The starting nanobody had no settled way of sitting on its target, a carboxypeptidase regulatory-like domain-containing protein from Planctomycetaceae. All structures and binding outcomes here were computed rather than measured, and may be mistaken.

Target sequence: MLKLKILSLGILLLAGCGGATDRDATYSVKGKVIYNGSPVAQANVMFVPENGRPASGTSDDQGEFTLTTYTSGDGAQPGEHQVLVTKLEPASPNDPYATRKSLVPEKYGELKTSPLKQSINTGDNSEITIELKD

Starting nanobody, numbered sequentially rather than by an antibody scheme: QVQLVESGGGLVQPGGSLRLSCAASGSIRDILEMGWYRQAPGEQRESVASMFVGGYTEYADSVKGRFTISRDNAKNTVALQMNSLKPEDTAVYYCHAYVTVGNAFLDYWGQGTQVTVSS

Computed backbone of the complex, before any changes:
Amino acid sequence: MLKLKILSLGILLLAGCGGATDRDATYSVKGKVIYNGSPVAQANVMFVPENGRPASGTSDDQGEFTLTTYTSGDGAQPGEHQVLVTKLEPASPNDPYATRKSLVPEKYGELKTSPLKQSINTGDNSEITIELKD
Amino acid sequence: QVQLVESGGGLVQPGGSLRLSCAASGSIRDILEMGWYRQAPGEQRESVASMFVGGYTEYADSVKGRFTISRDNAKNTVALQMNSLKPEDTAVYYCHAYVTVGNAFLDYWGQGTQVTVSS
């Protein structure tokens, strides 16, 4: 009597970590920048982790941004981040070298002064709001 | 205005060592990343080693264990110690910095320094 056991293959998952030996895992991050209740378009946003590579993005006309660490739109590594936001007024066409004023409070653009913090989870992070106040 | 000045390139035999240095100067609020890229003829520029704020480092797989990035905190200087050099390490090496200047995040690049590893 020959017994045949067909072993079903379990799934093999791999491997989330993809891959690279020189890249940490990242997770999607989408958010919105609001200042005094209004969206901030064309703001530069950076998420700086305690250890690891920062992620960055620029807000669109609705104040919405997507972060990139390595490959466009790949998000940020998980954990706590300090958030920096900057936006300058457009350059003057008549004097492109004039000093340009910040359109958001300057404290948000510097590691020593920004109070913004955001945790990033190992799943989808698609409803983040970064709120700036005077 | 921020400037990056590299030094330390040159010609060396396979198995030899070189140390590159890059100093950043100018009105910098924060240095978020400093590091090294390289470009060989006919190739795209690739990341070699980077040091991020907080001291986290990344290396290309091809240089791990042979290259070490370090920083002199007092001088806004980053160095790349390159040991066990191989002919495939031949390239122009560029310093790169991602910094805050005033209220902007800006990338700056050095002019590059040639490293040639030839027997």
């Amino acid at each position: 009597m020959l017994k045949l056991k067909i072993l079903s293959l379990g799934i093999l998952l791999l491997a989330g970590c993809g891959g690279a030996t020189d890249r940490d895992a990242t997770y999607s991050v989408k958010g919105k920048v609001i200042y005094n209740g209004s969206p901030v378009a064309q703001a530069n946003v950076m998420f700086v982790p305690e250890n690891g590579r920062p992620a960055s993005g620029t807000s669109d006309d609705q104040g919405e941004f997507t972060l990139t660490t390595y490959t466009s739109g790949d998000g940020a590594q998980p954990g706590e981040h300090q958030v920096l936001v900057t936006k300058l007024e457009p350059a003057s066409p008549n004097d492109p070298y004039a000093t340009r004023k910040s359109l958001v409070p300057e404290k948000y653009g510097e590691l020593k002064t920004s109070p913004l913090k955001q945790s990033i989870n190992t799943g989808d992070n698609s409803e983040i709001t970064i709120e700036l106040k005077d | 205005q921020v400037q990056l000045v590299e030094s330390g390139g040159g010609l060396v035999q396979p198995g030899g060592s070189l140390r590159l240095s890059c100093a950043a100067s100018g009105s910098i609020r924060d240095i978020l990343e400093m590091g090294w890229y390289r470009q060989a003829p006919g190739e795209q520029r690739e990341s070699v080693a980077s040091m991020f704020v907080g001291g986290y480092t990344e290396y290309a797989d091809s240089v791990k264990g042979r290259f070490t990035i370090s920083r002199d905190n007092a001088k806004n200087t980053v160095a790349l110690q390159m040991n066990s050099l191989k002919p495939e390490d031949t390239a122009v090496y560029y310093c790169h910095a991602y910094v805050t200047v005033g209220n902007a995040f800006l990338d700056y690049w050095g002019q590059g320094t040639q490293v040639t590893v030839s027997s």

## Mutant 1: CDR1 and CDR2 together

After D30G/L32F/Y56T/Y59Q, the predicted interface was about as stable as before. The binder lost an acid and gained an aromatic ring in CDR1, while two CDR2 tyrosines became smaller polar residues. Neither version could be placed reliably, so there were no contacts to interpret. The start remained the working design.

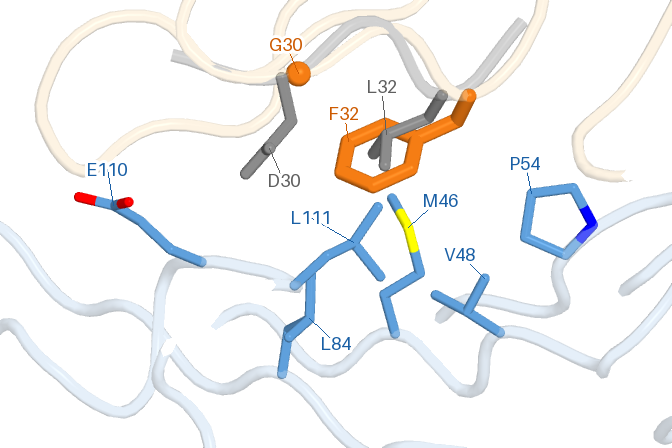
L32F and D30G near target M46, V48 and L111, with old side chains gray, new ones orange and target residues blue. The close-ups each come from a single predicted structure, whose polar contacts are dashed; the text follows the consensus of the predictions, so the two can differ.

## Mutant 2: Glutamine at 52

As far as predicted binding went, F52Q was detrimental, and it was dropped. Trading this CDR2 ring for an amide may have removed useful hydrophobic surface, but the pose was still too uncertain to say.

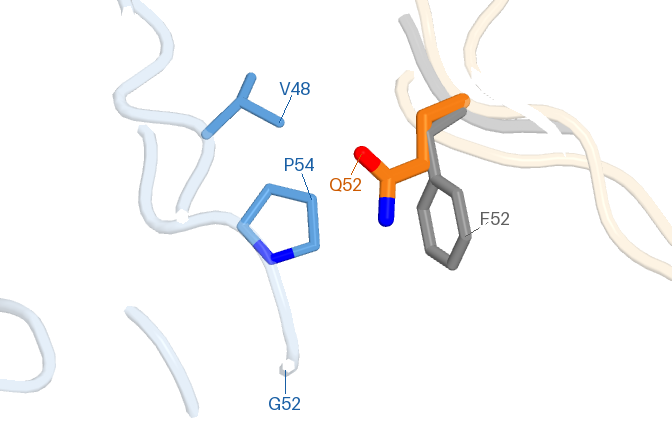
F52Q near target V48, G52 and P54, with the old binder laid onto the new pose.

## Mutant 3: Polar groups in CDR2 and CDR3

For the binder carrying F52Y/G54N/G102N/N103H, modelled association was strongly favored over the working design, and a defined pose emerged. In CDR2, Y52 lay against target R53 and P54, while N54 met target V48 and hydrogen-bonded to the backbone of target P49 and G52, a reach that glycine lacks.

In CDR3, H103 rested on target S102 and E106, hydrogen-bonding to the latter, and N102 grazed target L88 and T99. Footholds in two loops probably fixed the orientation, though no single substitution could be credited. All four were carried forward.

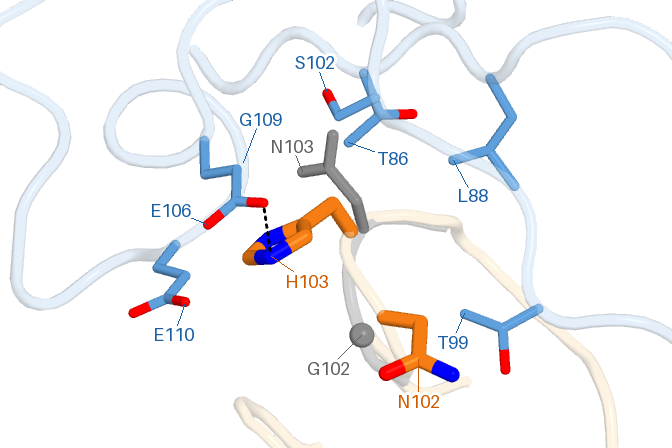
N103H and G102N among target L88, T99, S102 and E106.

## Mutant 4: Serine at 53

Judged against the working design, V53S conferred improved predicted binding and was kept. The CDR2 valine had pressed on target V48 and L111, which serine only brushed. Meanwhile binder L32 gained contact with target L111, and binder R29 stopped packing against target E110. The benefit may have come from this resettling of CDR1.

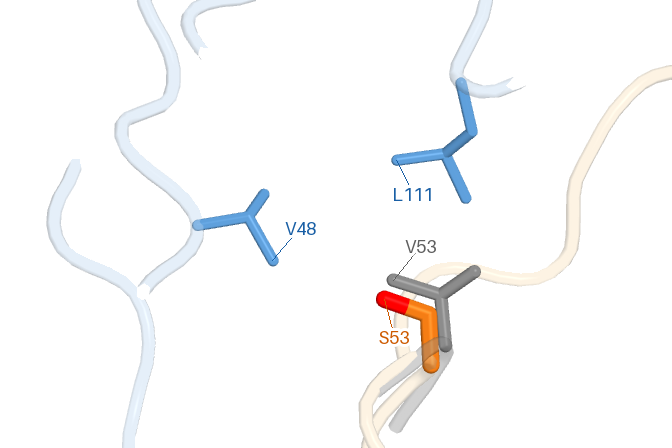
V53S beside target V48 and L111.

## Mutant 5: Isoleucine at 29

R29I made the binder far superior in predicted binding and joined the working design. The CDR1 arginine had formed a salt bridge with target E110, and isoleucine packed against that residue instead. An exposed ion pair often yields little once desolvation and side-chain ordering are paid for, so a compact hydrophobe may have been the cheaper partner.

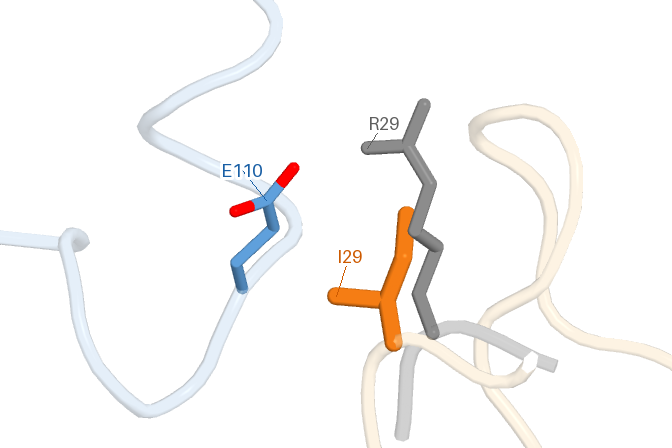
R29I beside target E110.

## Mutant 6: Positions 50, 53, 98 and 106

The modelled interface after S50Q/S53T/Y98I/L106F was much less stable. In CDR3, I98 lost the tyrosine's contact with target M46, while F106 reached target L88. In CDR2, T53 leaned on target L111 and Q50 found no lasting partner. The pose shifted, and binder H103 gained a hydrogen bond to target E110. The cost could not be assigned to one substitution, and the set was discarded.

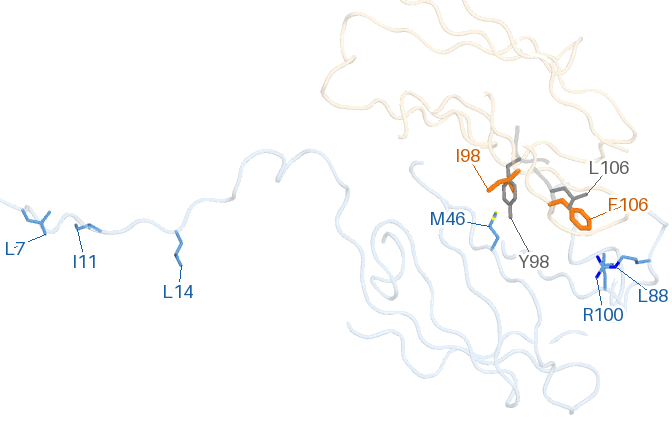
Y98I and L106F with target M46, L88 and R100.

## Mutant 7: Arginine at 106

For computed binding, L106R was severely detrimental and was not kept. Neither side chain at this CDR3 position held a steady target contact, yet the pose moved. Direct contacts did not explain the loss; perhaps leucine supported the shape of the loop.

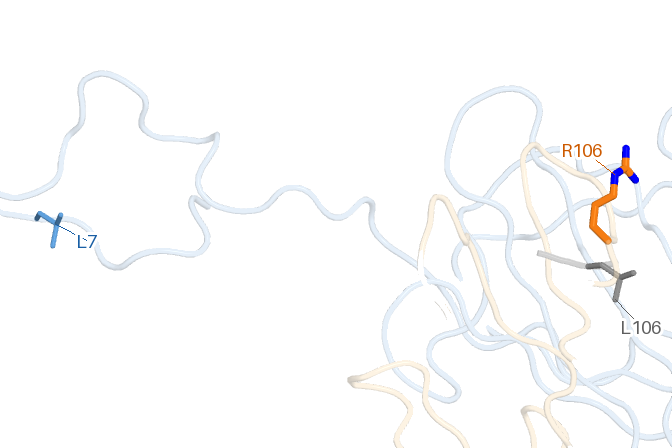
L106R near target L7.

## Mutant 8: Aspartate at 105

With F105D, predicted association was heavily disfavored relative to the working design. The CDR3 phenylalanine had covered target strand residues N44, M46, L84 and T86, whereas aspartate only skimmed T86. As the pose shifted, binder Y52 and Y98 lost their packing on target R53 and M46 respectively, although binder Y37 met target L12. A short, charged group presumably could not replace a broad ring on this partly hydrophobic surface. F105 stayed.

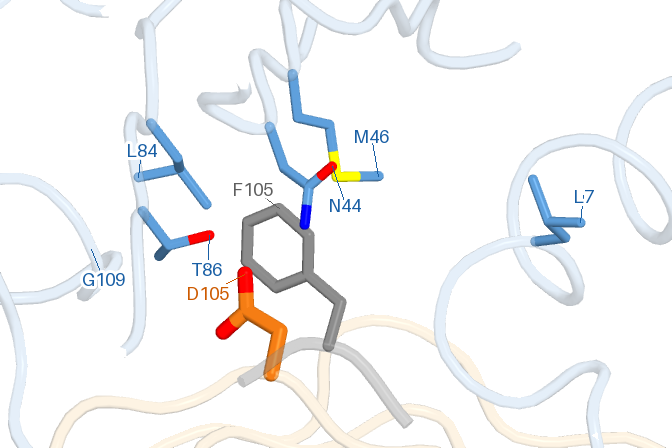
F105D over target N44, M46, L84 and T86.

## Mutant 9: Isoleucine at 32

Compared with the working design, L32I conferred diminished binding in the prediction, so leucine was retained. Both CDR1 isomers contacted target M46 and L111, leaving no lost partner to blame. Branching nearer the backbone may simply have fitted less well.

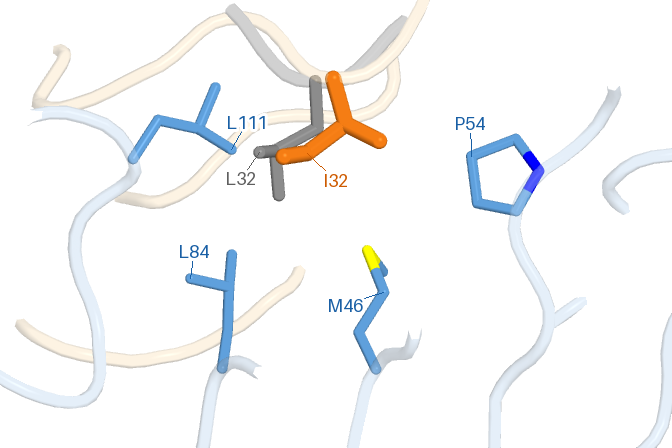
L32I with target M46, P54, L84 and L111.

## Mutant 10: Leucine at 59

Y59L left the binder on par with the working design in expected binding. The CDR2 tyrosine had only grazed target A20, and leucine made no persistent contact, so there was apparently little to lose. The substitution was not adopted.

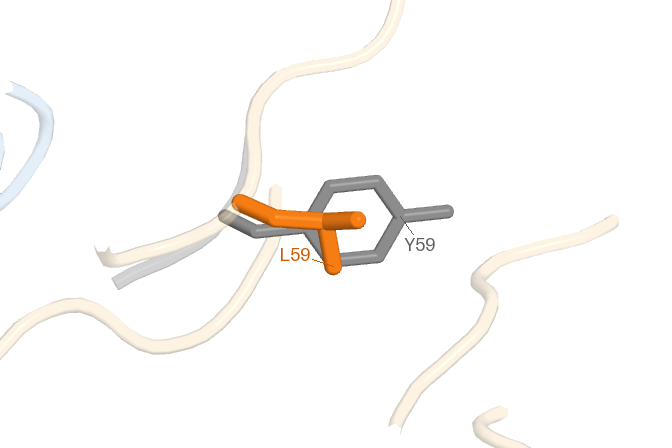
Y59L, with no target residue close enough to be drawn.

## Mutant 11: Positions 30 and 96

After D30H/H96M, the computed interface was far less stable. D30 in CDR1 had rested on target L111 and hydrogen-bonded to its backbone. In a shifted pose, H30 instead lay on target M46, L84 and T86 and bonded to the target G109 backbone. Despite other new contacts, binder I29, L32 and Y56 lost their packing on target E110, L111 and R53 respectively.

Histidine may have pulled CDR1 out of register, although position 96 in CDR3, without a steady partner in either form, could have acted indirectly. Both were dropped.

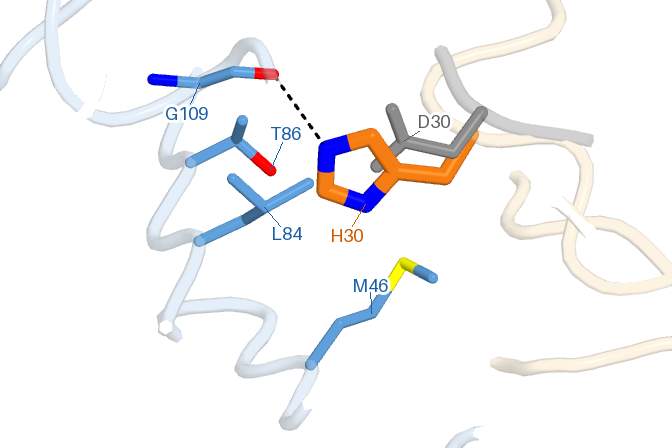
D30H near target M46, L84, T86 and G109, with the old binder laid onto the new pose.

## Mutant 12: Positions 30 and 53

As far as modelled binding went, D30S/S53L was neutral. S30 gave up the hydrogen bond to target L111 and just brushed target M46, while L53 settled against target V48, P54 and L111. The pose shifted, taking binder I29 from target E110 to T86 and L88, and binder L32 from target L111 to P54. New hydrophobic packing plausibly offset the losses. The working design was unchanged.

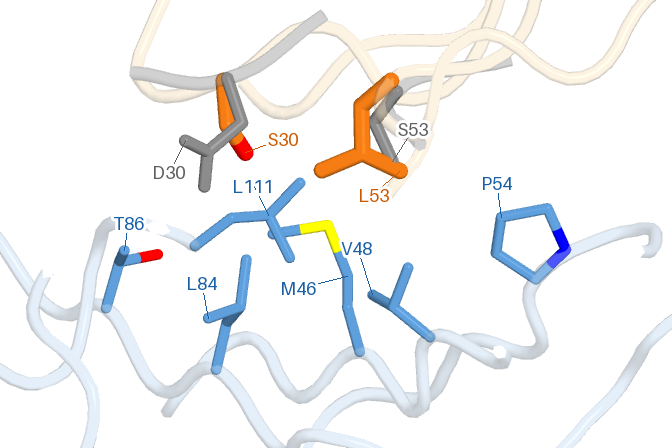
S53L and D30S near target M46, V48, P54 and L111, with the old binder laid onto the new pose.

## Mutant 13: Positions 30, 31, 53 and 58

For the binder carrying D30Q/I31P/S53D/E58V, predicted association was strongly disfavored. It sat in a different pose, with Q30 on target T68 and S72, and D53 hydrogen-bonded to target T58. P31 and V58 had no steady partners, and the salt bridge from binder E58 to target R53 was gone. Losing polar anchors while bringing a charge toward target V48 and L111 may have spoiled the earlier pose. None was kept.

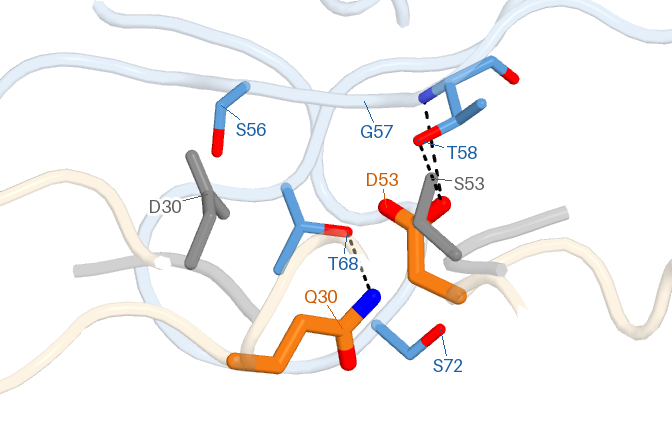
D30Q and S53D near target T58, T68 and S72, with the old binder laid onto the new pose.

## Mutant 14: Positions 98 and 101

Judged against the working design, Y98H/V101A conferred improved computed binding, and both were carried forward. H98 touched target M46 more lightly than tyrosine had, and position 101 had no steady contact before or after. Between them, however, binder T100 gained a hydrogen bond to the target G109 backbone. The smaller side chains may have let CDR3 settle differently, though their contributions were not separated.

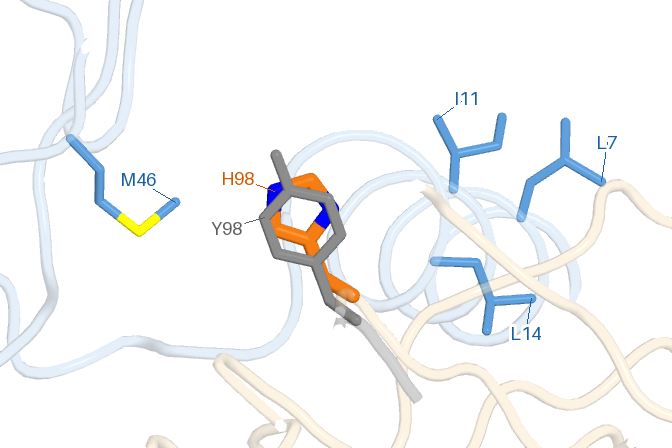
Y98H with target L7, I11, L14 and M46.

## Mutant 15: Positions 58 and 103

In predicted binding, E58W/H103Q made the binder far inferior, and the pair was discarded. Q103 preserved the histidine's contacts with target S102 and E106 and added a backbone hydrogen bond to S102. W58, though, scarcely reached target R53, where glutamate had formed a salt bridge. The shifted pose also brought binder D61 near target D22. These electrostatic changes seemed the likelier cause, despite a new hydrogen bond from binder Y52 to target R53.

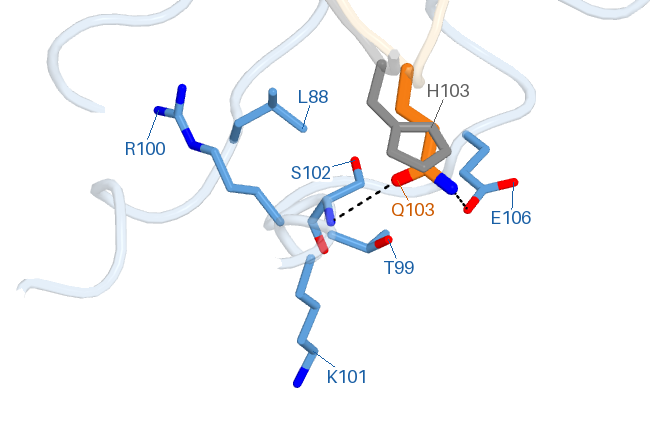
H103Q near target R100, S102 and E106.

## Mutant 16: Positions 52, 59, 104 and 105

The predicted interface after Y52F/Y59N/A104L/F105W was less stable. F52 lay on target R53 as well as P54, N59 grazed target G18 and G19, and L104 met target L88 as alanine had. W105 covered the phenylalanine's patch, adding target V45 and a hydrogen bond to the target G109 backbone.

However, the pose shifted, binder T100 lost its own bond to that glycine, and binder H103 left target S102. Extra bulk may have displaced CDR3. The working design stood.

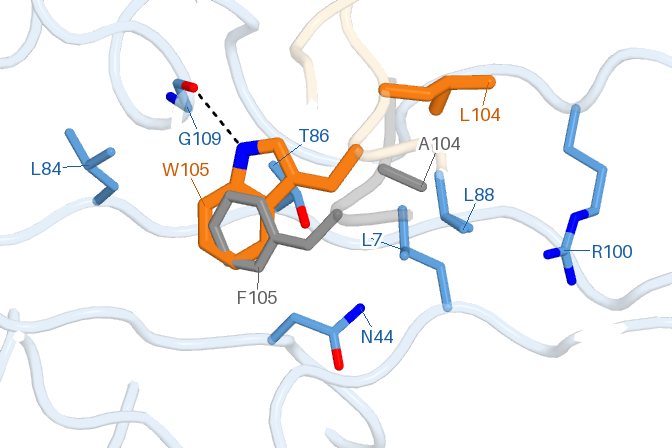
F105W and A104L with target N44, L84, T86, L88 and G109.

## Mutant 17: Positions 32, 54, 59 and 103

For expected binding, L32E/N54Y/Y59W/H103F was highly detrimental, and no reliable pose remained. E32 put a charge where leucine had met target M46 and L111. Aromatic rings replaced the binder's hydrogen-bonding N54 and H103, and W59 enlarged a peripheral residue. Disturbing all three CDRs at once was probably too much, and the set was rejected.

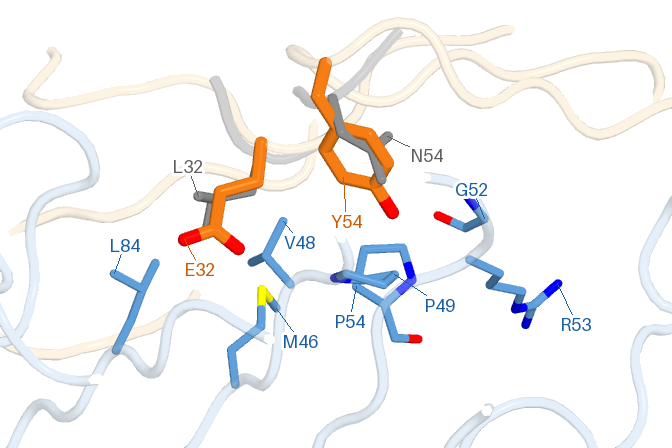
N54Y and L32E near target M46, V48, P49 and G52, with the mutant laid onto the earlier design's pose.

## Mutant 18: Positions 54 and 103

With N54T/H103R, modelled association was on par with the working design. T54 kept the hydrogen bond to target G52 and exchanged the one to target P49 for packing. R103 still lay on target S102 and E106 but bonded to the target R100 backbone instead of E106, and binder Y52 gained a hydrogen bond to target R53. One polar network apparently stood in for another, and the pair was not adopted.

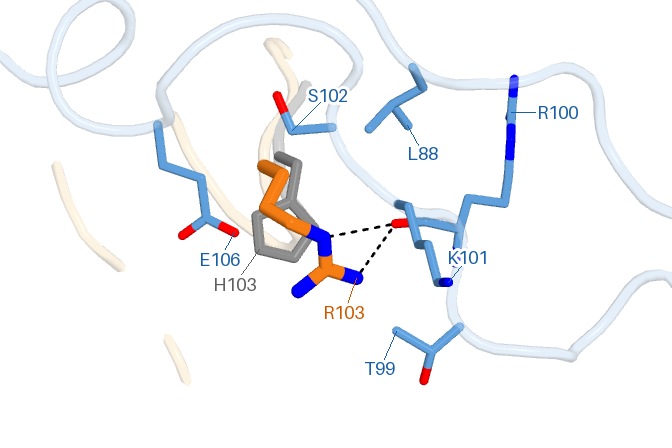
H103R near target R100, S102 and E106.

## The resulting design

The best design overall was mutant 14, carrying R29I/F52Y/V53S/G54N/Y98H/V101A/G102N/N103H. It had a confidently modelled interface and was predicted to bind far better than the start.

Final sequence: QVQLVESGGGLVQPGGSLRLSCAASGSIIDILEMGWYRQAPGEQRESVASMYSNGYTEYADSVKGRFTISRDNAKNTVALQMNSLKPEDTAVYYCHAHVTANHAFLDYWGQGTQVTVSS

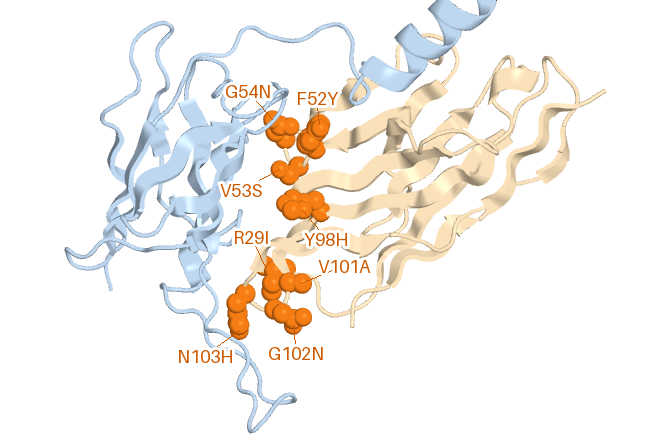
The whole final complex, with the target pale blue, the binder pale orange and side chains that differ from the start as orange spheres.

## What this target wants

The predictions favored a hydrophobic center: binder F105 across target N44, M46, L84 and T86, and binder L32 on target M46 and L111. Around it, binder I29 was much preferred to arginine beside target E110, while binder Y52 and Y56 covered the target loop from G52 to P54, and binder A104 met target L88.

At the rim, they favored polar side chains, with binder D30, N54 and T100 hydrogen-bonding to target backbone and binder H103 to target E106. Binder E58 and framework K64 paired with target R53 and D22 respectively. Positions 54 and 103 accepted another polar pair, and serine at 30 was tolerated alongside leucine at 53.

The predictions argued against aspartate at binder position 105, arginine at 106, glutamine at 52 and even isoleucine at 32. More tentatively, since these came in combinations, they disfavored removing E58 or enlarging 104 and 105 together. Added contacts alone were a poor guide: once a pose was established, no mutant that shifted it improved predicted binding.